Antibody design against a glutaredoxin family protein

The site on this glutaredoxin family protein from Pseudomonadota posed a problem of mixed chemistry. Basic and acidic side chains lay close together, beside hydrophobic residues on strands and helices, so a charge that suited one neighbor could repel the next. All the structures and binding outcomes here were computed, and none was measured.

Target sequence: MHTLTLYHRAGCHLCDDMLQELERMGPDVGFVISRVDIDADPALARRFNEKIPVLALGEDIICCHRLDERVLRQALSDG

Starting antibody Fv: VH: EVKLEESGGGLVQPGGSMKLSCAASGFDISKYEMDWVRQSPEKGLEWVAEIMKLIGSDAIHYAESVKGRFTVSRDDSKSSVYLQMNSLRAEDTGIYYCSGNSLQYWGQGTLVTVSA VL: QVVLTQSPGIMSASPGEKVTITCSASSSVGYMYWFQQKPGTSPKLWIYSNSKLASGVPARFRGSGSGTSYSLTISRMEAEDAATYYCQQGYYYPYTFGGGTKLEIK

The predicted pose of the binder on its target:
């Protein structure tokens, strides 16, 4: 079981889209999603303002803006 | 201790090419964004490019003035970032700094002079 | 792009004087960063996230502001504070710097 971090902002349509796609992948993929609002932390806002949504596994960034499902599945299977 | 060391600068004619290198130690360049920033007396400090590692790719951004002419890249096994500069112009003259983690860490800079 | 306009471009201050340097953004930015640079050296992060002092920065420095208006203040000028100060926004691409304020000691 892996924890994915979704860096997002309120009102971000791409962020909502990515979350919805992740939820559709279902439990057989083996992850839980932790959502982090970048506006709660100035360092995160500076880093990710132009890049959200950002999907990460630990410190490794999987993708920005749009879900790359193939890369996500590969990152989870390397565990 | 974080250390960034730029190299590869020098004199080049307009229209020429040059590749800058930035060697990092005490800092994992695969975890944070790395930037190039240049400085000249006429323009001051000017952000040039940024590279951030993604799994399987990189997120890359350029200043409009260099887009299409400069290419930023990285080699994690050498802990290094590169800036390939093509079609150089006099206005590209300046000290080029490598910087990391949202401009927190800076190297000493390397001078690039574009002159006939 | 977001244009940062610093004022003044050059100023002098006697030891002990209060110094204020301003940075005006052409549109609202999330957070402002400040760098100090002395001749022959690279810029150093001085103030981050509007008001937080970087490691080793003396407590006489203060950053403030929001939206489009930001400032760096030195409560009592010291000779070692003579340097050029740059504001910088890293919220929108392209990242931009102010033109700099050269602060000299009288």
């Amino acid at each position: 079981m892996h924890t994915l971090t979704l860096y997002h902002r309120a009102g971000c349509h791409l962020c909502d889209d990515m979350l919805q796609e992740l939820e559709r992948m279902g439990p057989d993929v083996g992850f839980v999603i932790s959502r982090v609002d970048i506006d709660a932390d100035p360092a995160l806002a500076r880093r990710f303002n132009e890049k959200i949504p950002v999907l990460a596994l630990g410190e490794d960034i999987i993708c920005c803006h749009r879900l790359d499902e193939r890369v996500l599945r590969q990152a989870l299977s390397d565990g | 201790e974080v250390k960034l060391e730029e190299s590869g600068g020098g004199l080049v004619q307009p229209g020429g090419s040059m590749k800058l290198s930035c060697a990092a130690s005490g800092f994992d360049i695969s975890k944070y964004e790395m930037d190039w920033v240049r400085q000249s007396p006429e323009k001051g400090l000017e952000w040039v490019a940024e590279i951030m590692k993604l799994i399987g790719s990189d997120a890359i951004h350029y200043a409009e003035s260099v887009k299409g002419r400069f290419t930023v890249s990285r080699d994690d096994s050498k802990s290094s970032v590169y800036l390939q500069m093509n079609s150089l112009r006099a206005e590209d003259t300046g000290i080029y700094y490598c910087s990391g983690n949202s401009l927190q860490y800076w190297g000493q800079g390397t001078l690039v002079t574009v002159s006939a | 792009q977001v244009v940062l306009t610093q004022s003044p471009g050059i100023m002098s201050a006697s030891p002990g004087e209060k110094v204020t340097i301003t940075c005006s953004a052409s549109s609202s930015v999330g957070y402002m960063y400040w760098f100090q640079q002395k001749p022959g050296t690279s810029p150093k992060l001085w103030i981050y996230s509007n008001s937080k002092l970087a490691s080793g920065v003396p407590a006489r420095f203060r950053g403030s502001g929001s939206g489009t208006s930001y400032s760096l203040t030195i409560s009592r000028m010291e000779a070692e504070d003579a340097a050029t100060y740059y504001c910088q926004q890293g919220y929108y691409y392209p990242y931009t710097f102010g033109g700099g304020t050269k602060l000299e000691i009288k």

Numbering runs sequentially along each chain, and antibody residues are marked VH or VL. The starting design, which was the initial lead, placed VH I55 against a target strand, CDR-H3 and VL residues around target R46, and CDR-L3 along target N49, E50 and K51. Each mutant was made from the current lead and compared with it.

VL S49T/Q89F was predicted to be very harmful. VL S49 in CDR-L2 had rested against target P42, while VL Q89 in CDR-L3 had no consistent contact. The mutant could not be placed reliably, leaving it unclear which added bulk mattered.

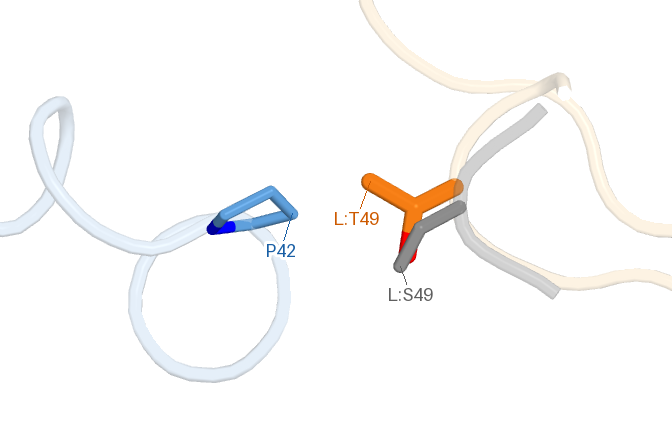
VL S49T near target P42, with the mutant laid onto the earlier pose, the old side chain gray, the new one orange and target residues blue. Dashes in these pictures mark polar contacts in a single prediction; only those that persist from model to model count as bonds in the text.

VL G90S, in CDR-L3, was expected to give a weaker binder. The glycine had only grazed target R46. A side chain might have crowded the loop or restricted its backbone, but no dependable pose emerged to show this.

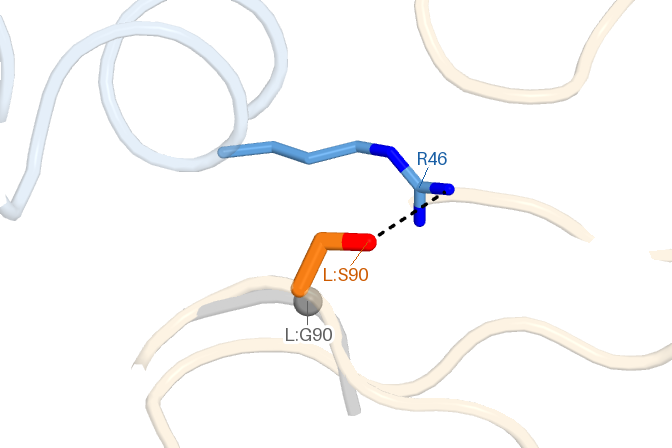
VL G90S beside target R46.

A much weaker binder was expected from VH E33V with VL S49W. Valine removed the CDR-H1 carboxylate that had formed a salt bridge with target R47, and tryptophan put a large ring where serine had met target P42. Either could have been costly, and the pose was uncertain.

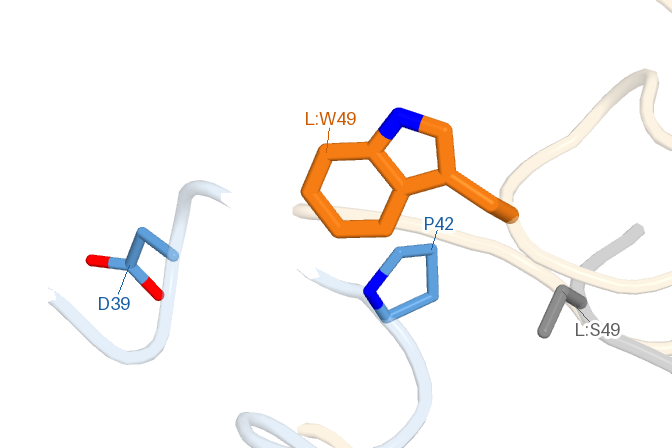
VL S49W near target D39 and P42.

VL Y33S/Y93R was predicted to be harmful. VL Y33 in CDR-L1 had lain against target R46, and VL Y93 in CDR-L3 had hydrogen bonded to target E50 and K51. Both rings were removed, and without a trustworthy pose, any pairing of the new arginine with target E50 remained unknown.

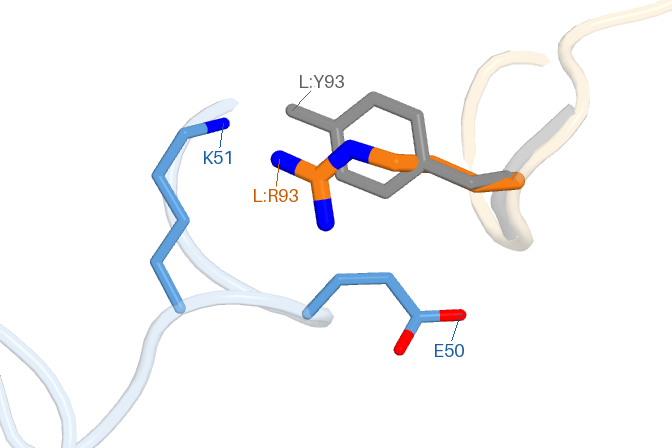
VL Y93R near target E50 and K51, with the mutant laid onto the earlier pose.

VL K52Y/Y91S was predicted to be helpful and became the current lead. In CDR-L2, tyrosine packed against target P42 where lysine had made no lasting contact; aromatic rings often stack well on proline. In CDR-L3, serine kept a hydrogen bond to target N49 but gave up the tyrosine's contacts with target R9 and A45. Target R46 also changed partners, losing VL Q88 and gaining hydrogen bonds to VH N101 and Q104. Neither substitution was tested alone.

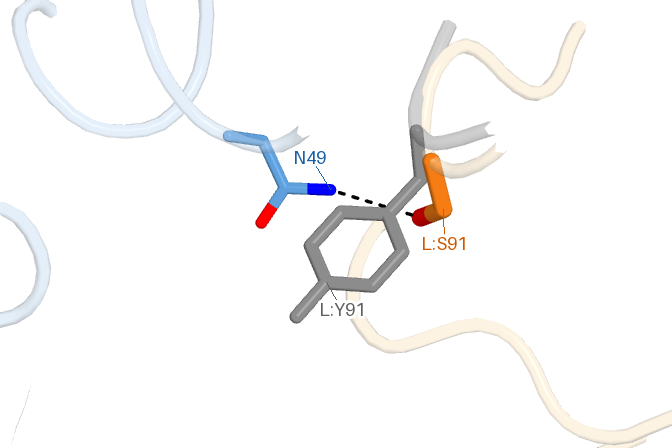
VL Y91S at target N49, with the old binder laid onto the new pose.

VH Q104K, in CDR-H3, was predicted to be harmless, and the lead was kept. Lysine traded a hydrogen bond to target R46 for packing against it, despite their like charges. That hydrogen bond therefore seemed dispensable.

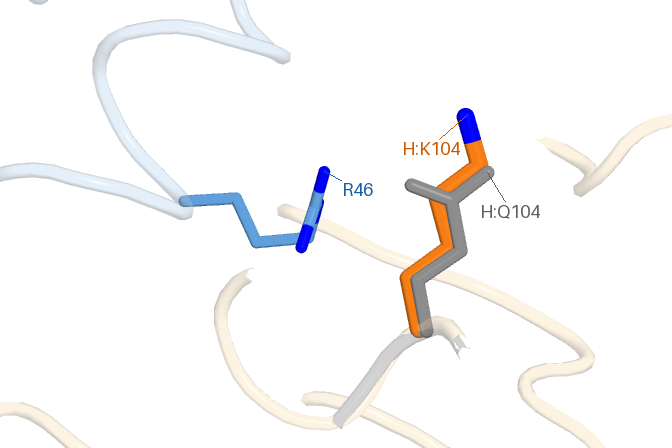
VH Q104K beside target R46.

VH S102G with VL Y95I was expected to be a far weaker binder. In CDR-H3, glycine lost the serine's packing and backbone hydrogen bond with target R46. In CDR-L3, isoleucine lost the tyrosine's hydrogen bonds to target E50 and K51 and made no regular contact. Either loss might have accounted for the decline.

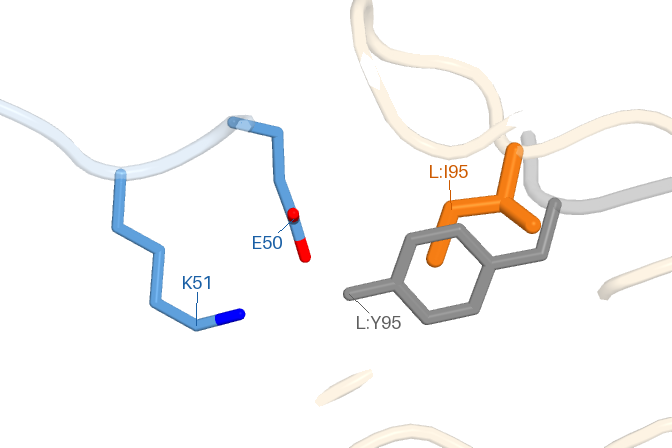
VL Y95I near target E50 and K51.

VH S102A alone was predicted to be harmless and was not adopted. Alanine preserved both the packing and the backbone hydrogen bond with target R46, suggesting that the serine hydroxyl contributed little.

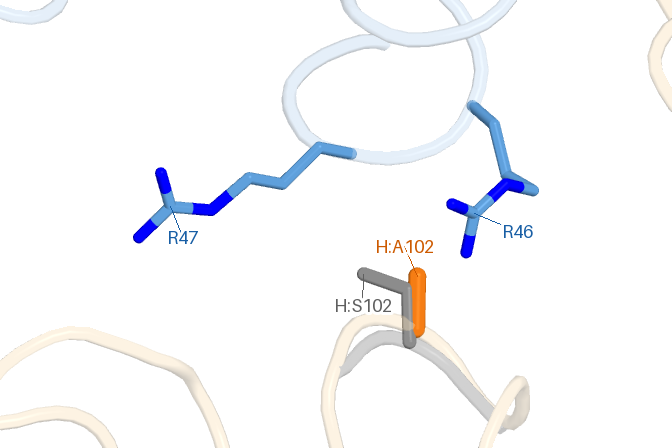
VH S102A near target R46 and R47.

About equal binding was expected for VH E33S with VL Y95R, so the lead stayed. Serine gave up the salt bridge to target R47. Arginine replaced the tyrosine's hydrogen bonds with a salt bridge to target E50, though it also approached the positive target K51. Gains and losses may have cancelled.

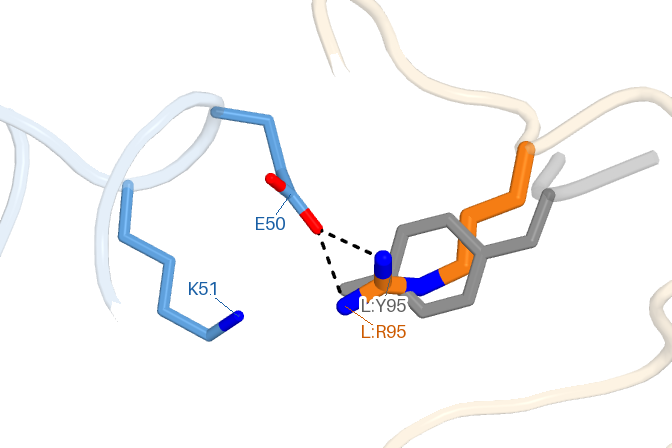
VL Y95R near target E50 and K51.

VL Y31L/Y93E was predicted to be severely harmful. In CDR-L1, leucine packed on target A45 and N49 but could not supply the tyrosine's hydrogen bond to target D39. Glutamate scarcely reached target E50, a like charge, where VL Y93 had packed and hydrogen bonded. Several contacts with target R46 and R47 also disappeared.

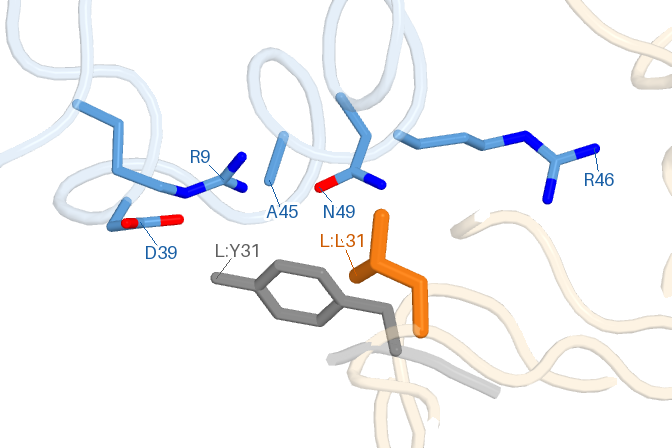
VL Y31L among target R9, D39, A45, R46 and N49.

VL Y31F by itself was expected to make a much weaker binder. It removed only the hydroxyl from a tyrosine that had hydrogen bonded to target D39 and packed on target A45. This pointed to an important hydrogen bond, although the mutant's own pose was unreliable.

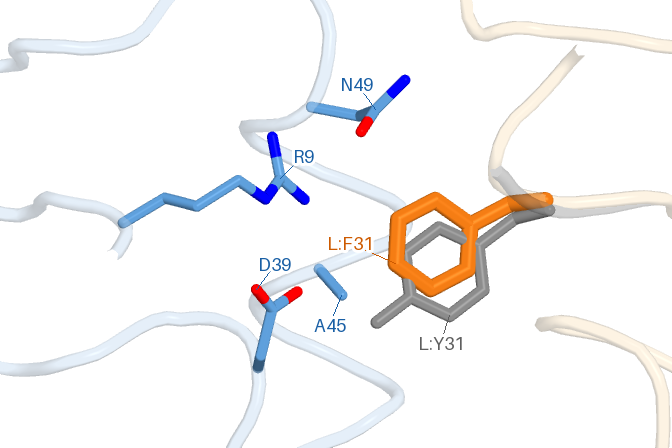
VL Y31F near target R9, D39, A45 and N49.

VH I55V with VL S49A was predicted to be harmful. In CDR-H2, the shorter valine kept the backbone hydrogen bond to target I61 and still met target I62 and V71, but stopped packing on target D60, I61 and A75. Alanine lost the serine's hydrogen bond to the target P42 backbone. Both trims plausibly loosened the fit.

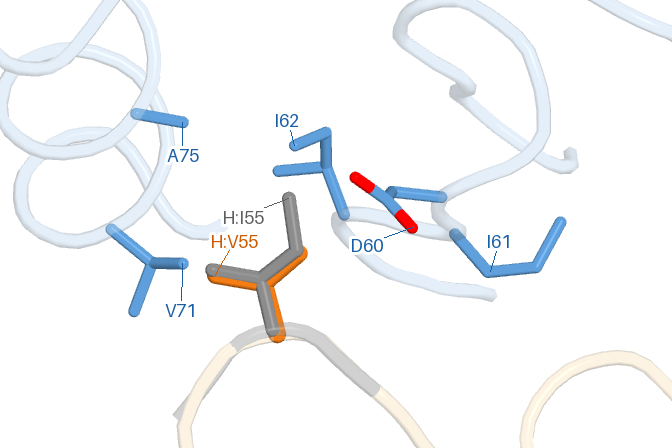
VH I55V beside target D60, I61, I62, V71 and A75.

For VH I55E with VL Y95N, the prediction was a far weaker binder. Glutamate retained the backbone hydrogen bond but brought negative charge near target D60 and lost packing on target I61, V71 and A75, a seemingly poor match for this largely hydrophobic patch. Asparagine hardly contacted target E50 and lost the tyrosine's hydrogen bonds.

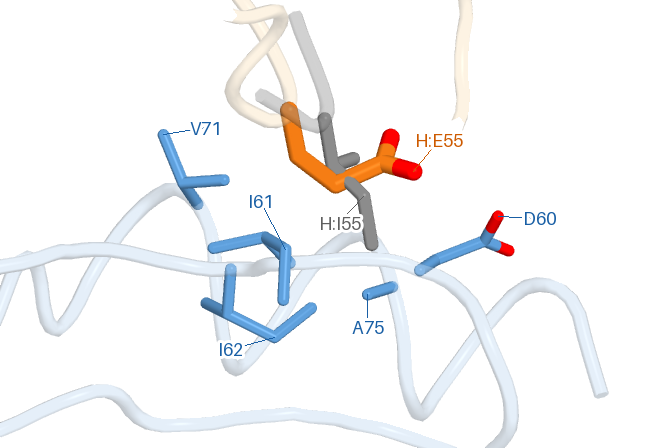
VH I55E beside target D60, I61, I62, V71 and A75.

VH N101D, in CDR-H3, was expected to give a stronger binder and became the current lead. Aspartate, nearly the same shape as asparagine, kept the backbone hydrogen bond to target R46 and added a salt bridge with it. That pairing apparently outweighed the loss of the bridge between VH E33 and target R47.

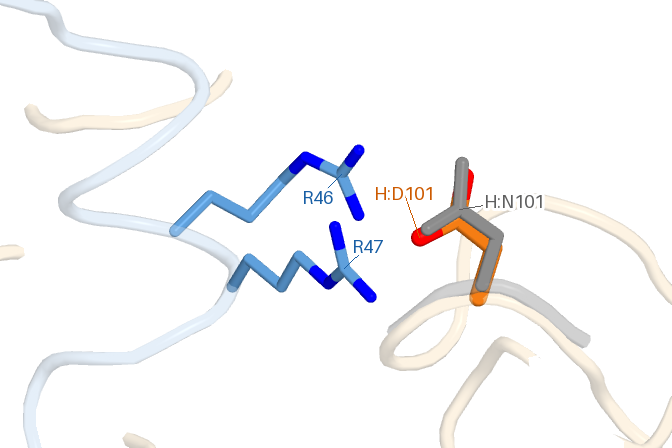
VH N101D near target R46 and R47.

VH L54W/I55F, both in CDR-H2, was predicted to be very harmful. Tryptophan extended the leucine's contact with target I61 to target C63 and C64. Phenylalanine reached target Q74 and A75 but no longer packed on target D60 or I61. The contacts did not readily explain so large a decline.

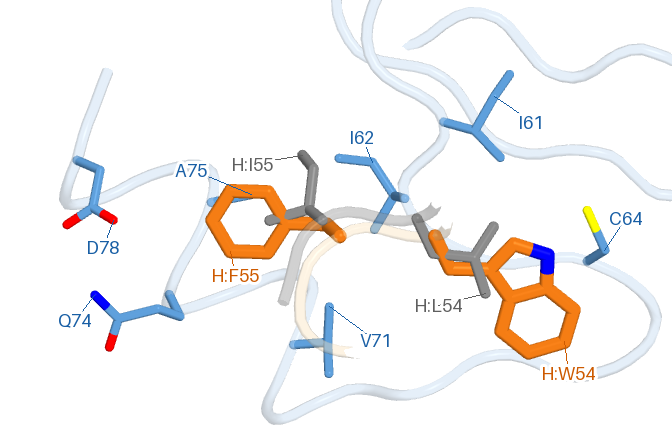
VH L54W/I55F near target I61, I62, C64, V71, Q74, A75 and D78.

A much weaker binder was expected from VH Y32D with VL Y33F. In CDR-H1, aspartate exchanged the tyrosine's packing on target R47 for a salt bridge, while phenylalanine still lay against target R46. The lost VH ring or VL hydroxyl may have mattered, but the contacts left the cause unresolved.

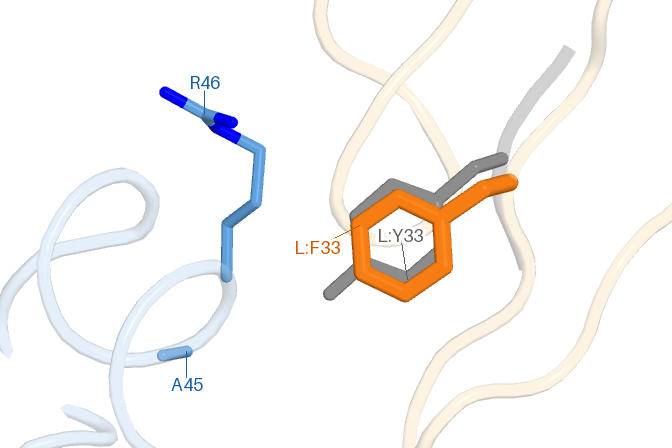
VL Y33F near target A45 and R46.

VH I55Y was predicted to be harmless, and the lead was unchanged. Tyrosine kept the backbone hydrogen bond to target I61, gave up packing on that residue, reached target Q74 and A75, and hydrogen bonded to target D78. The position could evidently accommodate a ring, at least one with a hydroxyl.

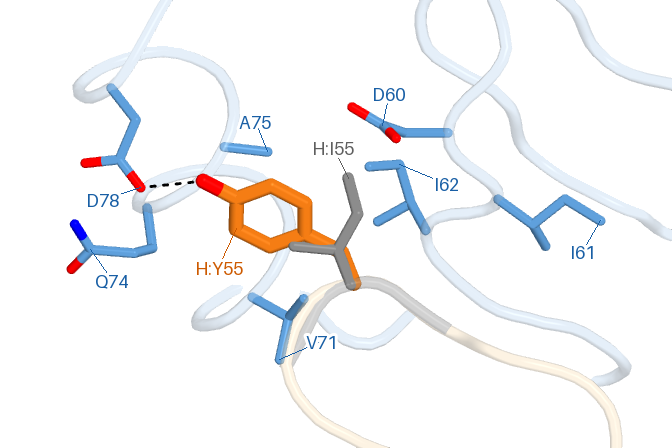
VH I55Y near target D60, I61, I62, V71, Q74, A75 and D78.

VL G90S/Y93K was predicted to be helpful and became the current lead. Lysine kept the tyrosine's packing on target E50 and added a salt bridge, despite the nearby target K51. Serine, like glycine, only brushed target N49 and E50. Since VL G90S had been predicted to be harmful on the starting design, lysine was the likelier contributor, but it was not isolated.

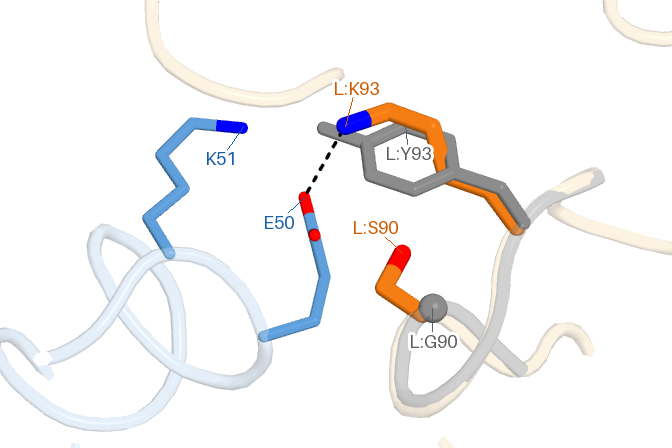
VL G90S/Y93K near target E50 and K51.

That mutant was the best design overall, carrying VH N101D and VL K52Y/G90S/Y91S/Y93K. It had a confidently modelled interface and was expected to be a far stronger binder than the starting design.

Final sequence: VH: EVKLEESGGGLVQPGGSMKLSCAASGFDISKYEMDWVRQSPEKGLEWVAEIMKLIGSDAIHYAESVKGRFTVSRDDSKSSVYLQMNSLRAEDTGIYYCSGDSLQYWGQGTLVTVSA VL: QVVLTQSPGIMSASPGEKVTITCSASSSVGYMYWFQQKPGTSPKLWIYSNSYLASGVPARFRGSGSGTSYSLTISRMEAEDAATYYCQQSSYKPYTFGGGTKLEIK

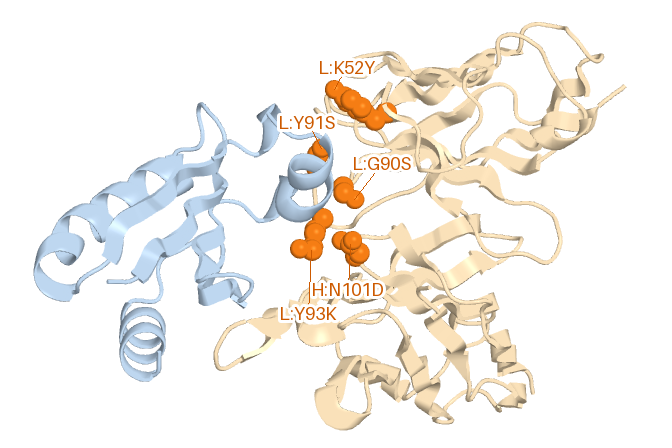
The final complex, with the target pale blue, the binder pale orange and side chains that differ from the start shown as orange spheres.

The predictions favored an aspartate at VH 101 to pair with target R46 and a tyrosine at VL 31 to hydrogen bond with target D39, each supported by a single substitution. Around target R46, serine or alanine served at VH 102, and VH 104 tolerated lysine. At VH 55, they favored isoleucine or tyrosine covering target I62 and V71 while the backbone bonded to target I61.

Paired substitutions gave less certain support to tyrosine at VL 52 and serine at VL 49 against target P42, and serine at VL 91 for target N49. Target E50 appeared to suit lysine at VL 93 and a long hydrogen bond donor at VL 95, either tyrosine or arginine.

The clearest change to avoid was removing the VL Y31 hydroxyl. The predictions also disfavored combinations that put acids at VH 55 or VL 93, enlarged VL 49 or VH 54, shortened VL 95, or replaced VH Y32 or VL Y33.